Q: What is the target?

A: It is a colicin D immunity protein domain-containing protein from Enterocloster clostridioformis, possibly just one domain. The binder is a nanobody. Structures and binding effects here are all predictions from modelled interfaces, not measurements.

Q: Here are the sequences, each numbered consecutively rather than by an antibody scheme.

Target: MENQVLQQIADYLNGKITKEEYSIIVQEYMTLCGDDLIKRNISFYQKFMESVPDICLYYVDEPDDSDYKEREFRKNIQLIYRELMNLT

Starting nanobody: QVQLQESGGGLVQAGGSLRLSCAASGYTGKIYGTGWYRQAPGKEREFVAAILSLGITVYADSVKGRFTISRDNAKNTVYLQMNSLKPEDTAVYYCAAILEDRPGEPYWGQGTQVTVSS

Predicted structure:
Amino acid sequence: MENQVLQQIADYLNGKITKEEYSIIVQEYMTLCGDDLIKRNISFYQKFMESVPDICLYYVDEPDDSDYKEREFRKNIQLIYRELMNLT
Amino acid sequence: QVQLQESGGGLVQAGGSLRLSCAASGYTGKIYGTGWYRQAPGKEREFVAAILSLGITVYADSVKGRFTISRDNAKNTVYLQMNSLKPEDTAVYYCAAILEDRPGEPYWGQGTQVTVSS
């Protein structure tokens, strides 16, 4: 469960998926699998939910100024990635 | 309104196989993610498997290696191939799908009974 979340972040950071694709995948994962992740590792779930939905909302859902939004999305996702790895 | 229908449930002996289907009838838009869940009498509903928009699959540890989730986009149908079935797999199996028109709230099927006898 945790490794799948980390792999989705890595796929974005390595250019395999766009921030728009990542935002969709994250929403699907948390909707379909979130309760199972809570049972397995509530601290990981809580850290993820603390910021990633807001990062997606703020930097993905408005398509203007895409260069600024891409830089900020990447920066914030890298920070949460490091924190999530510490909770596995 | 969109209707999800599960099919393929039934009675099978331990070690046997079943394939469940989940179809999204009356819908022509984009289907994002689809999941399978199960609930045995007196137990909480538990996650079984999911297939996400880019073909990413997720499995519960209890079914990994025995169950395979797949999608046929031409038919708008998701399959759960269940092999090496155990009596512990006995439950009502539900599918849920995230559709483009309601991205935060999945649609649910009615459930199909799977009974694995020893």

Where do they meet?

A: On a mostly helical surface around the target's Ile25, Glu28 and Leu32. The nanobody's Gly33 and Ser53 hydrogen-bond to Glu28, while its other CDR2 residues, CDR3 and framework cover the surroundings. This design is the first parent. Mutations are always in the nanobody.

Q: What happens with Gly33→Leu in CDR1, Leu54→Ile in CDR2 and Gly104→Glu in CDR3?

A: This mutant is expected to be a much weaker binder. Position 33 loses its backbone hydrogen bond to the target's Glu28. Ile54 keeps leucine's contacts with target Glu21 and Ile25, and position 104 still only grazes Thr31. Position 33 is the likeliest culprit, though not isolated here.

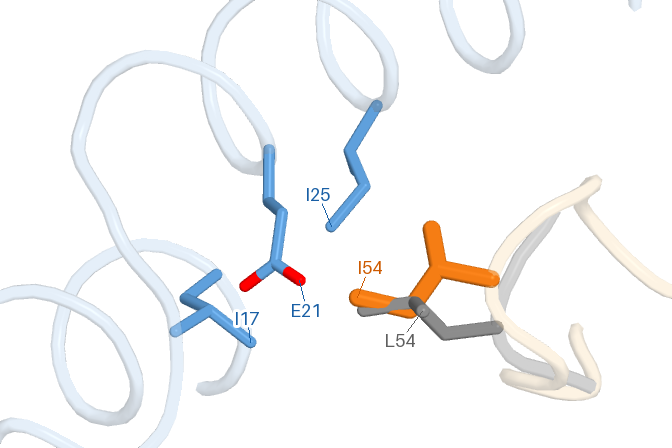
Leu54→Ile near Ile17, Glu21 and Ile25, with old side chains gray, new ones orange and target residues blue in all close-ups. Only one of the repeated predictions is pictured each time, with dashes for its possible hydrogen bonds; some don't hold up in repeat predictions, and the text doesn't count them.

Q: And Leu52→Pro, Ser53→Arg and Val58→Phe, all in CDR2?

A: They are predicted to impair binding severely. Pro52 loses the target's Tyr29 and hardly reaches Glu28. Arg53 meets target Ile24 but lacks serine's side-chain hydrogen bond to Glu28, and Phe58 gives up target Gln4 and Cys33. Proline's rigidity and the added bulk may spoil the loop's fit.

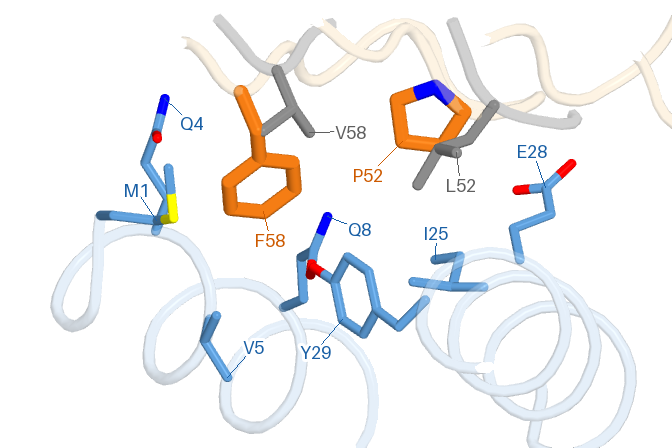
Val58→Phe and Leu52→Pro, with target residues including Met1, Gln4, Glu28 and Tyr29.

Q: What about Gly33→Phe alone?

A: It is predicted to be very harmful. Glycine's backbone bonds to the target's Glu28, whereas the mutant has no reliable bound arrangement. There is probably no room for a ring so close to the helix.

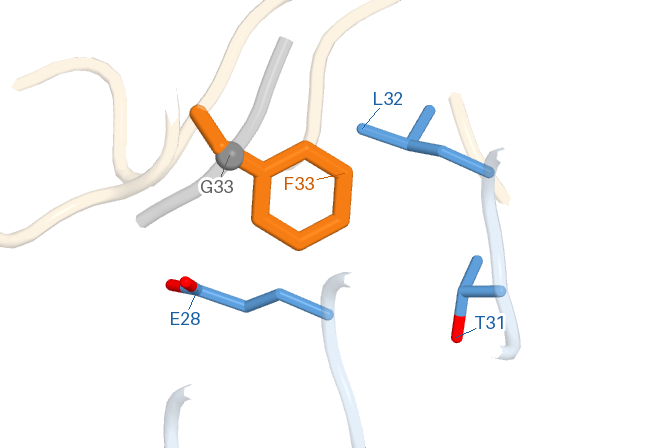
Gly33→Phe beside the target's Glu28, Thr31 and Leu32.

Q: How do Ala50→Ile and Ser53→Asn in CDR2 fare with Gly104→Lys?

A: They are expected to hurt badly. In the parent, Ala50 rests against the target's Leu32, Ser53 bonds to Glu28 and Gly104 skims Thr31. The mutant cannot be placed with confidence, so its contacts offer no explanation.

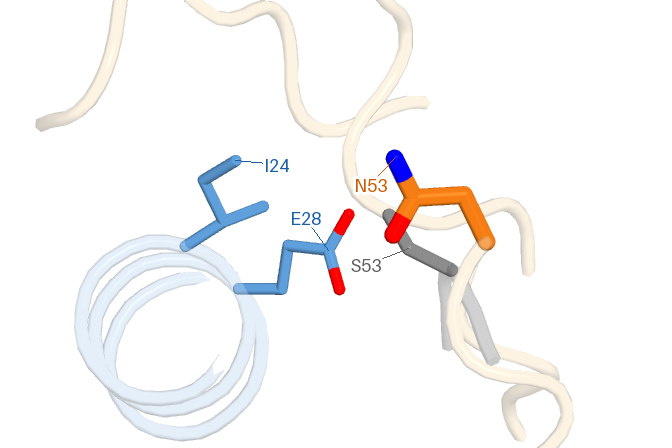
Ser53→Asn laid onto the parent's pose, near the target's Ile24 and Glu28.

Q: What does Leu54→Arg do?

A: It is predicted to improve binding, and this mutant becomes the parent. Leucine lies against the target's Glu21 and Ile25. Arginine keeps Ile25, adds Ile17, hydrogen-bonds to Gln8 and forms a salt bridge with Asp11. A long, positive side chain seems to suit this partly greasy, partly acidic patch, although the nanobody's Glu44 loses its salt bridge and Ala50 its contact.

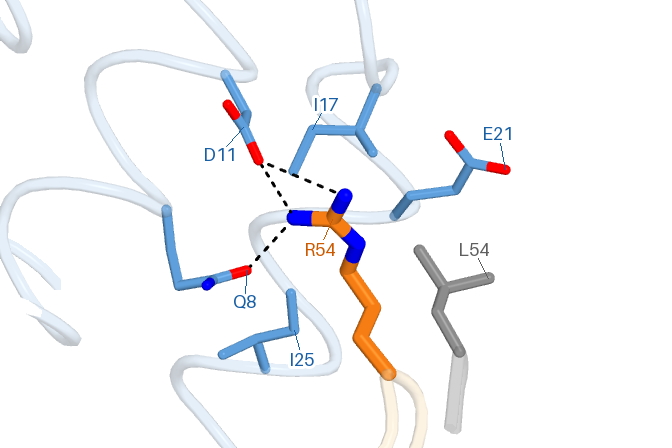
Leu54→Arg among the target's Gln8, Asp11, Ile17, Glu21 and Ile25.

Q: Suppose Ser53→Phe and Arg54→Leu join Ile98→Phe in CDR3?

A: A weaker binder is expected. The new rings add contacts, Phe53 with the target's Ile24 and Phe98 with Gln27. However, the serine hydroxyl's bond to Glu28 disappears, as do arginine's polar links. Extra surface apparently does not make up for them.

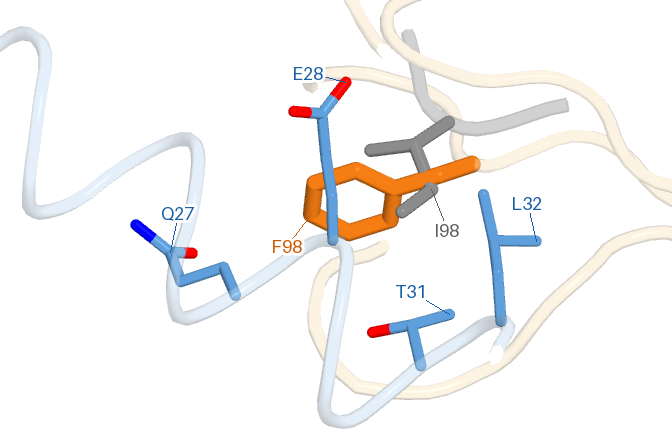
Ile98→Phe by the target's Gln27, Glu28, Thr31 and Leu32.

Q: And Tyr32→His and Gly33→Asn in CDR1, with Ile98→Val?

A: These are predicted to impair binding greatly. His32 loses tyrosine's hold on the target's Ile24 and Glu28. Asn33 touches Glu28 and Leu32 but lacks glycine's backbone bond, and Val98 retains only a faint contact with Thr31. The nanobody shifts, perhaps to accommodate a side chain at 33.

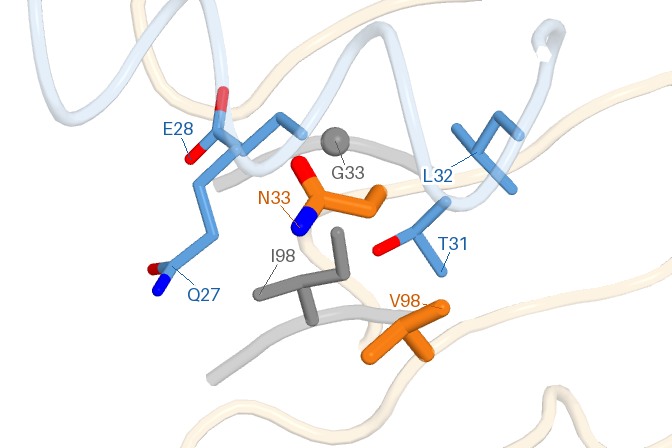
Ile98→Val and Gly33→Asn, with the target's Gln27, Glu28, Thr31 and Leu32.

Q: What about Gly104→Tyr by itself?

A: It is expected to hurt. Glycine only brushes the target's Gln27 and Thr31, while tyrosine settles against Gln27 and Met30. The nanobody's Ile56 loses target Gln4, but the contacts do not clearly explain the decline.

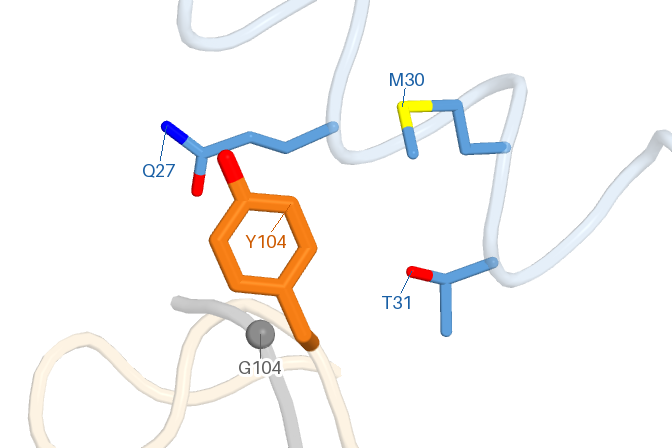
Gly104→Tyr near the target's Gln27, Met30 and Thr31.

Q: What comes of Val58→Gly, Ile98→Ser and Gly104→His?

A: Together they are predicted to be harmless, with no clear gain, so the parent stays. Gly58 loses the target's Cys33 and most contact with Met1, and His104 merely grazes Thr31. Ser98 still touches Glu28 and Leu32 and adds hydrogen bonds to Gln27 and Thr31, while the backbone of nanobody Leu99 also bonds to Gln27. Gains and losses may cancel.

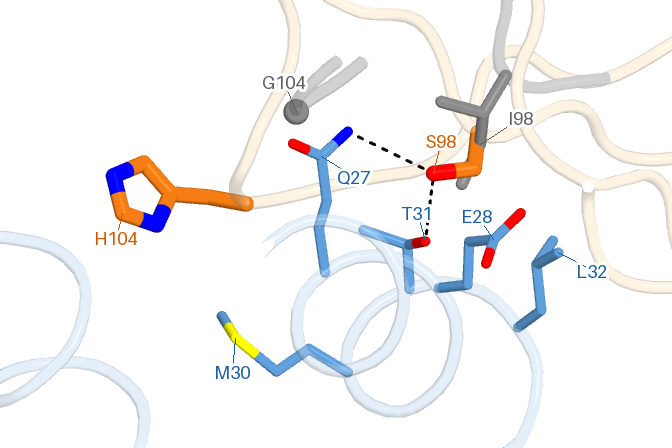
Ile98→Ser and Gly104→His along the target's Gln27, Glu28, Met30, Thr31 and Leu32.

Q: And Gly33→Leu on its own?

A: It is expected to hurt greatly. The parent's backbone bond to target Glu28 gives way to a complex with no dependable pose. As with phenylalanine, crowding is the likely reason.

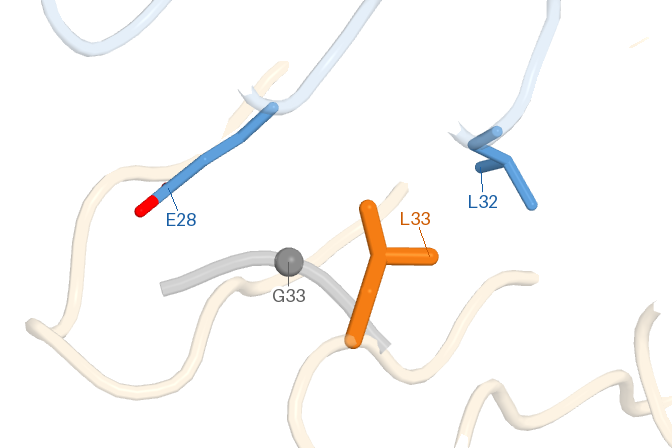
Gly33→Leu next to the target's Glu28 and Leu32.

Q: What if Ile31→Leu in CDR1 accompanies Ile98→Ala and Gly104→Tyr?

A: The mutant is expected to be a stronger binder and becomes the parent. Neither residue at 31 holds a steady contact. Ala98 keeps isoleucine's target partners, Glu28, Thr31 and Leu32. Tyr104 now reaches Met49 and Pro53 as well as Gln27 and Met30, and makes a backbone hydrogen bond with Thr31. Since tyrosine alone is predicted to be harmful, context matters: the smaller residue at 98 may let it reach this hydrophobic patch, though Leu31 could contribute.

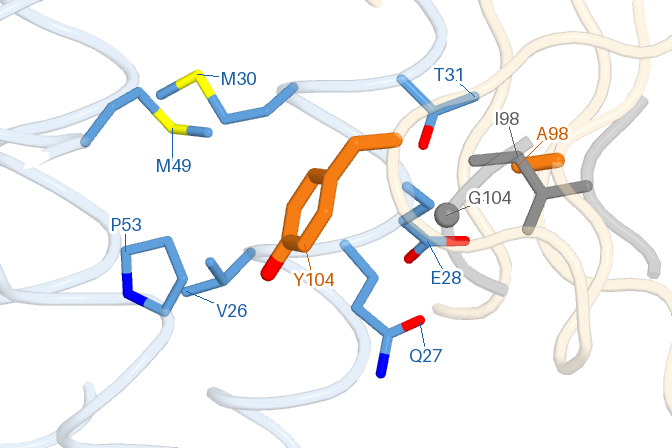
Gly104→Tyr and Ile98→Ala, with the old binder laid onto the new pose, near target residues including Gln27, Met30, Thr31, Met49 and Pro53.

Q: How about Lys30→Pro in CDR1, with Leu99→Ile and Asp101→Glu in CDR3?

A: The set is predicted to be helpful and is carried forward. Pro30 meets the target's Ile24, where lysine has no lasting contact. Nanobody Leu31 now touches Gln27 and Glu28, and Tyr32 trades its packing against Ile24 and Glu28 for a backbone bond to Glu28. Proline may reshape CDR1, but positions 99 and 101, which make no steady contact before or after, could act indirectly.

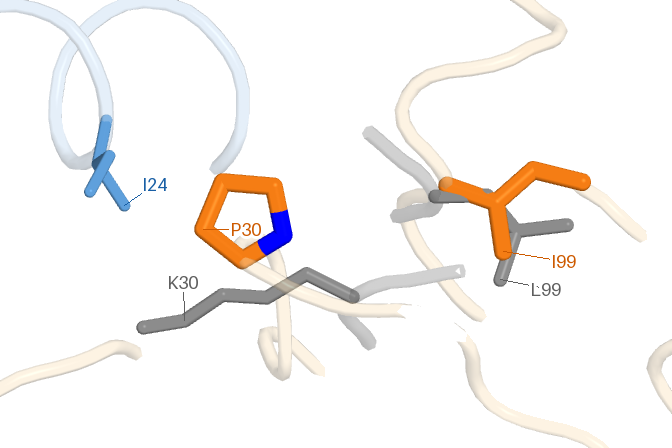
Lys30→Pro and Leu99→Ile, with the old binder laid onto the new pose and the target's Ile24 shown.

Q: What follows from Pro30→Gln, with Ser53→Gly and Thr57→Ser in CDR2?

A: They are predicted to impair binding. Gln30 lets go of the target's Ile24, and the contacts just gained by Leu31 and Tyr32 vanish, consistent with proline shaping that loop. Gly53 keeps only the backbone bond to target Glu28, and Ser57 loses threonine's backbone bond to Gln4.

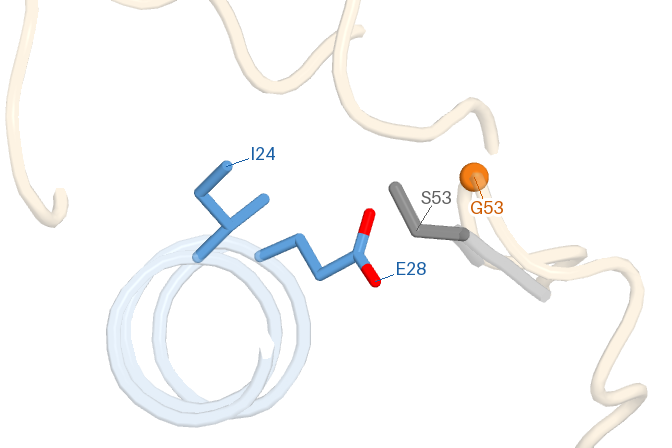
Ser53→Gly near the target's Ile24 and Glu28.

Q: And Leu52→Glu, Ile56→Phe and Val58→Gly in CDR2?

A: A far weaker binder is expected. Glu52 loses the target's Tyr29 and sits against Glu28, where like charges probably repel. Phe56 loses Gln8 and Ile25, and Gly58 loses Met1, Tyr29 and Cys33. Gly58 also appears in the harmless combination, which points toward the other two mutations, though the parent differs.

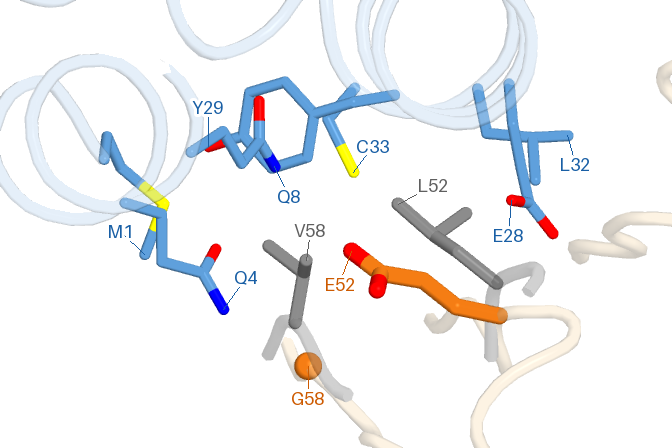
Leu52→Glu and Val58→Gly, with target residues including Met1, Glu28, Tyr29 and Cys33.

Q: What about Gly35→Asn in CDR1, with Ala98→Asn and Pro106→Ser in CDR3?

A: These are predicted to be highly harmful. In the parent, Gly35 skims the target's Leu32, Ala98 touches Glu28, Thr31 and Leu32, and Pro106 rests on Thr31. No trustworthy pose emerges for the mutant, so crowding by the asparagines is only a guess.

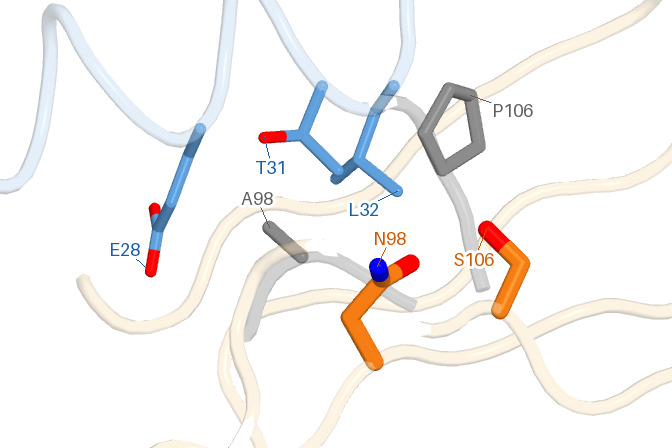
Ala98→Asn and Pro106→Ser by the target's Glu28, Thr31 and Leu32.

Q: How does Ser53→Ile do with Ala97→Arg and Glu105→Arg in CDR3?

A: The combination is expected to hurt substantially. Ile53 gains the target's Glu21, Ile24 and Ile25 but cannot make serine's side-chain bond to Glu28. Both arginines remain marginal contacts, like the residues they replace, and nanobody Tyr104 loses target Val26. These changes do not fully explain so large a drop.

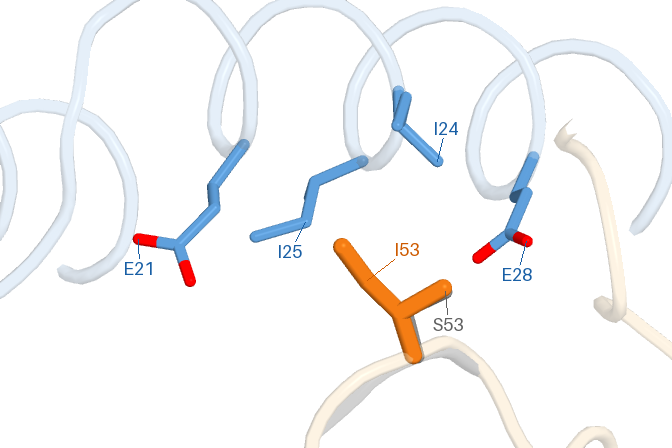
Ser53→Ile among the target's Glu21, Ile24, Ile25 and Glu28.

Q: Which design comes out best overall?

A: The one carrying Lys30→Pro, Ile31→Leu, Leu54→Arg, Ile98→Ala, Leu99→Ile, Asp101→Glu and Gly104→Tyr. It is expected to be a much stronger binder than the start, and its interface is modelled with confidence.

Final nanobody: QVQLQESGGGLVQAGGSLRLSCAASGYTGPLYGTGWYRQAPGKEREFVAAILSRGITVYADSVKGRFTISRDNAKNTVYLQMNSLKPEDTAVYYCAAAIEERPYEPYWGQGTQVTVSS

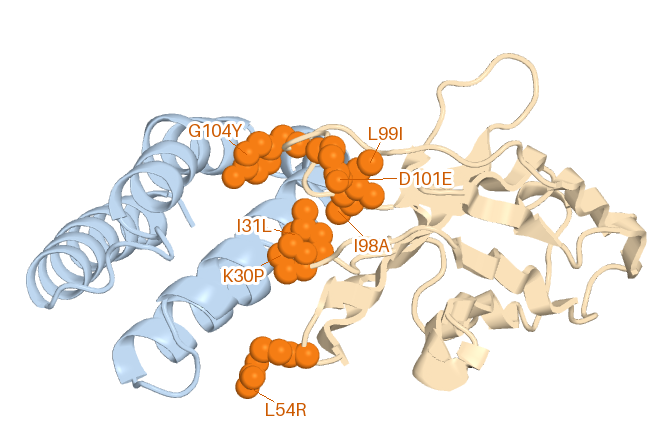
The final complex, with the target pale blue, the nanobody pale orange and side chains that differ from the start as orange spheres.

Q: So what does this target want from a binder?

A: The predictions favor surrounding the target's Glu28 with hydrogen bonds from the backbones of nanobody Tyr32, Gly33 and Ser53, plus the serine hydroxyl. They favor arginine at 54, which pairs with target Asp11 or, in the final model, Glu21. Aliphatic residues at nanobody positions 50, 52 and 56 suit the target's Leu32, Tyr29 and Ile25, while 58 seems more forgiving. Tyr104 is favored in company with Ala98 and Leu31, and Pro30 within its own combination.

The clearest thing to avoid is bulk at 33. Replacing Ser53 or Leu52 also looks unfavorable, though those mutations always come with others. Added contacts alone do not assure better predicted binding, especially when they cost a hydrogen bond to the target's Glu28.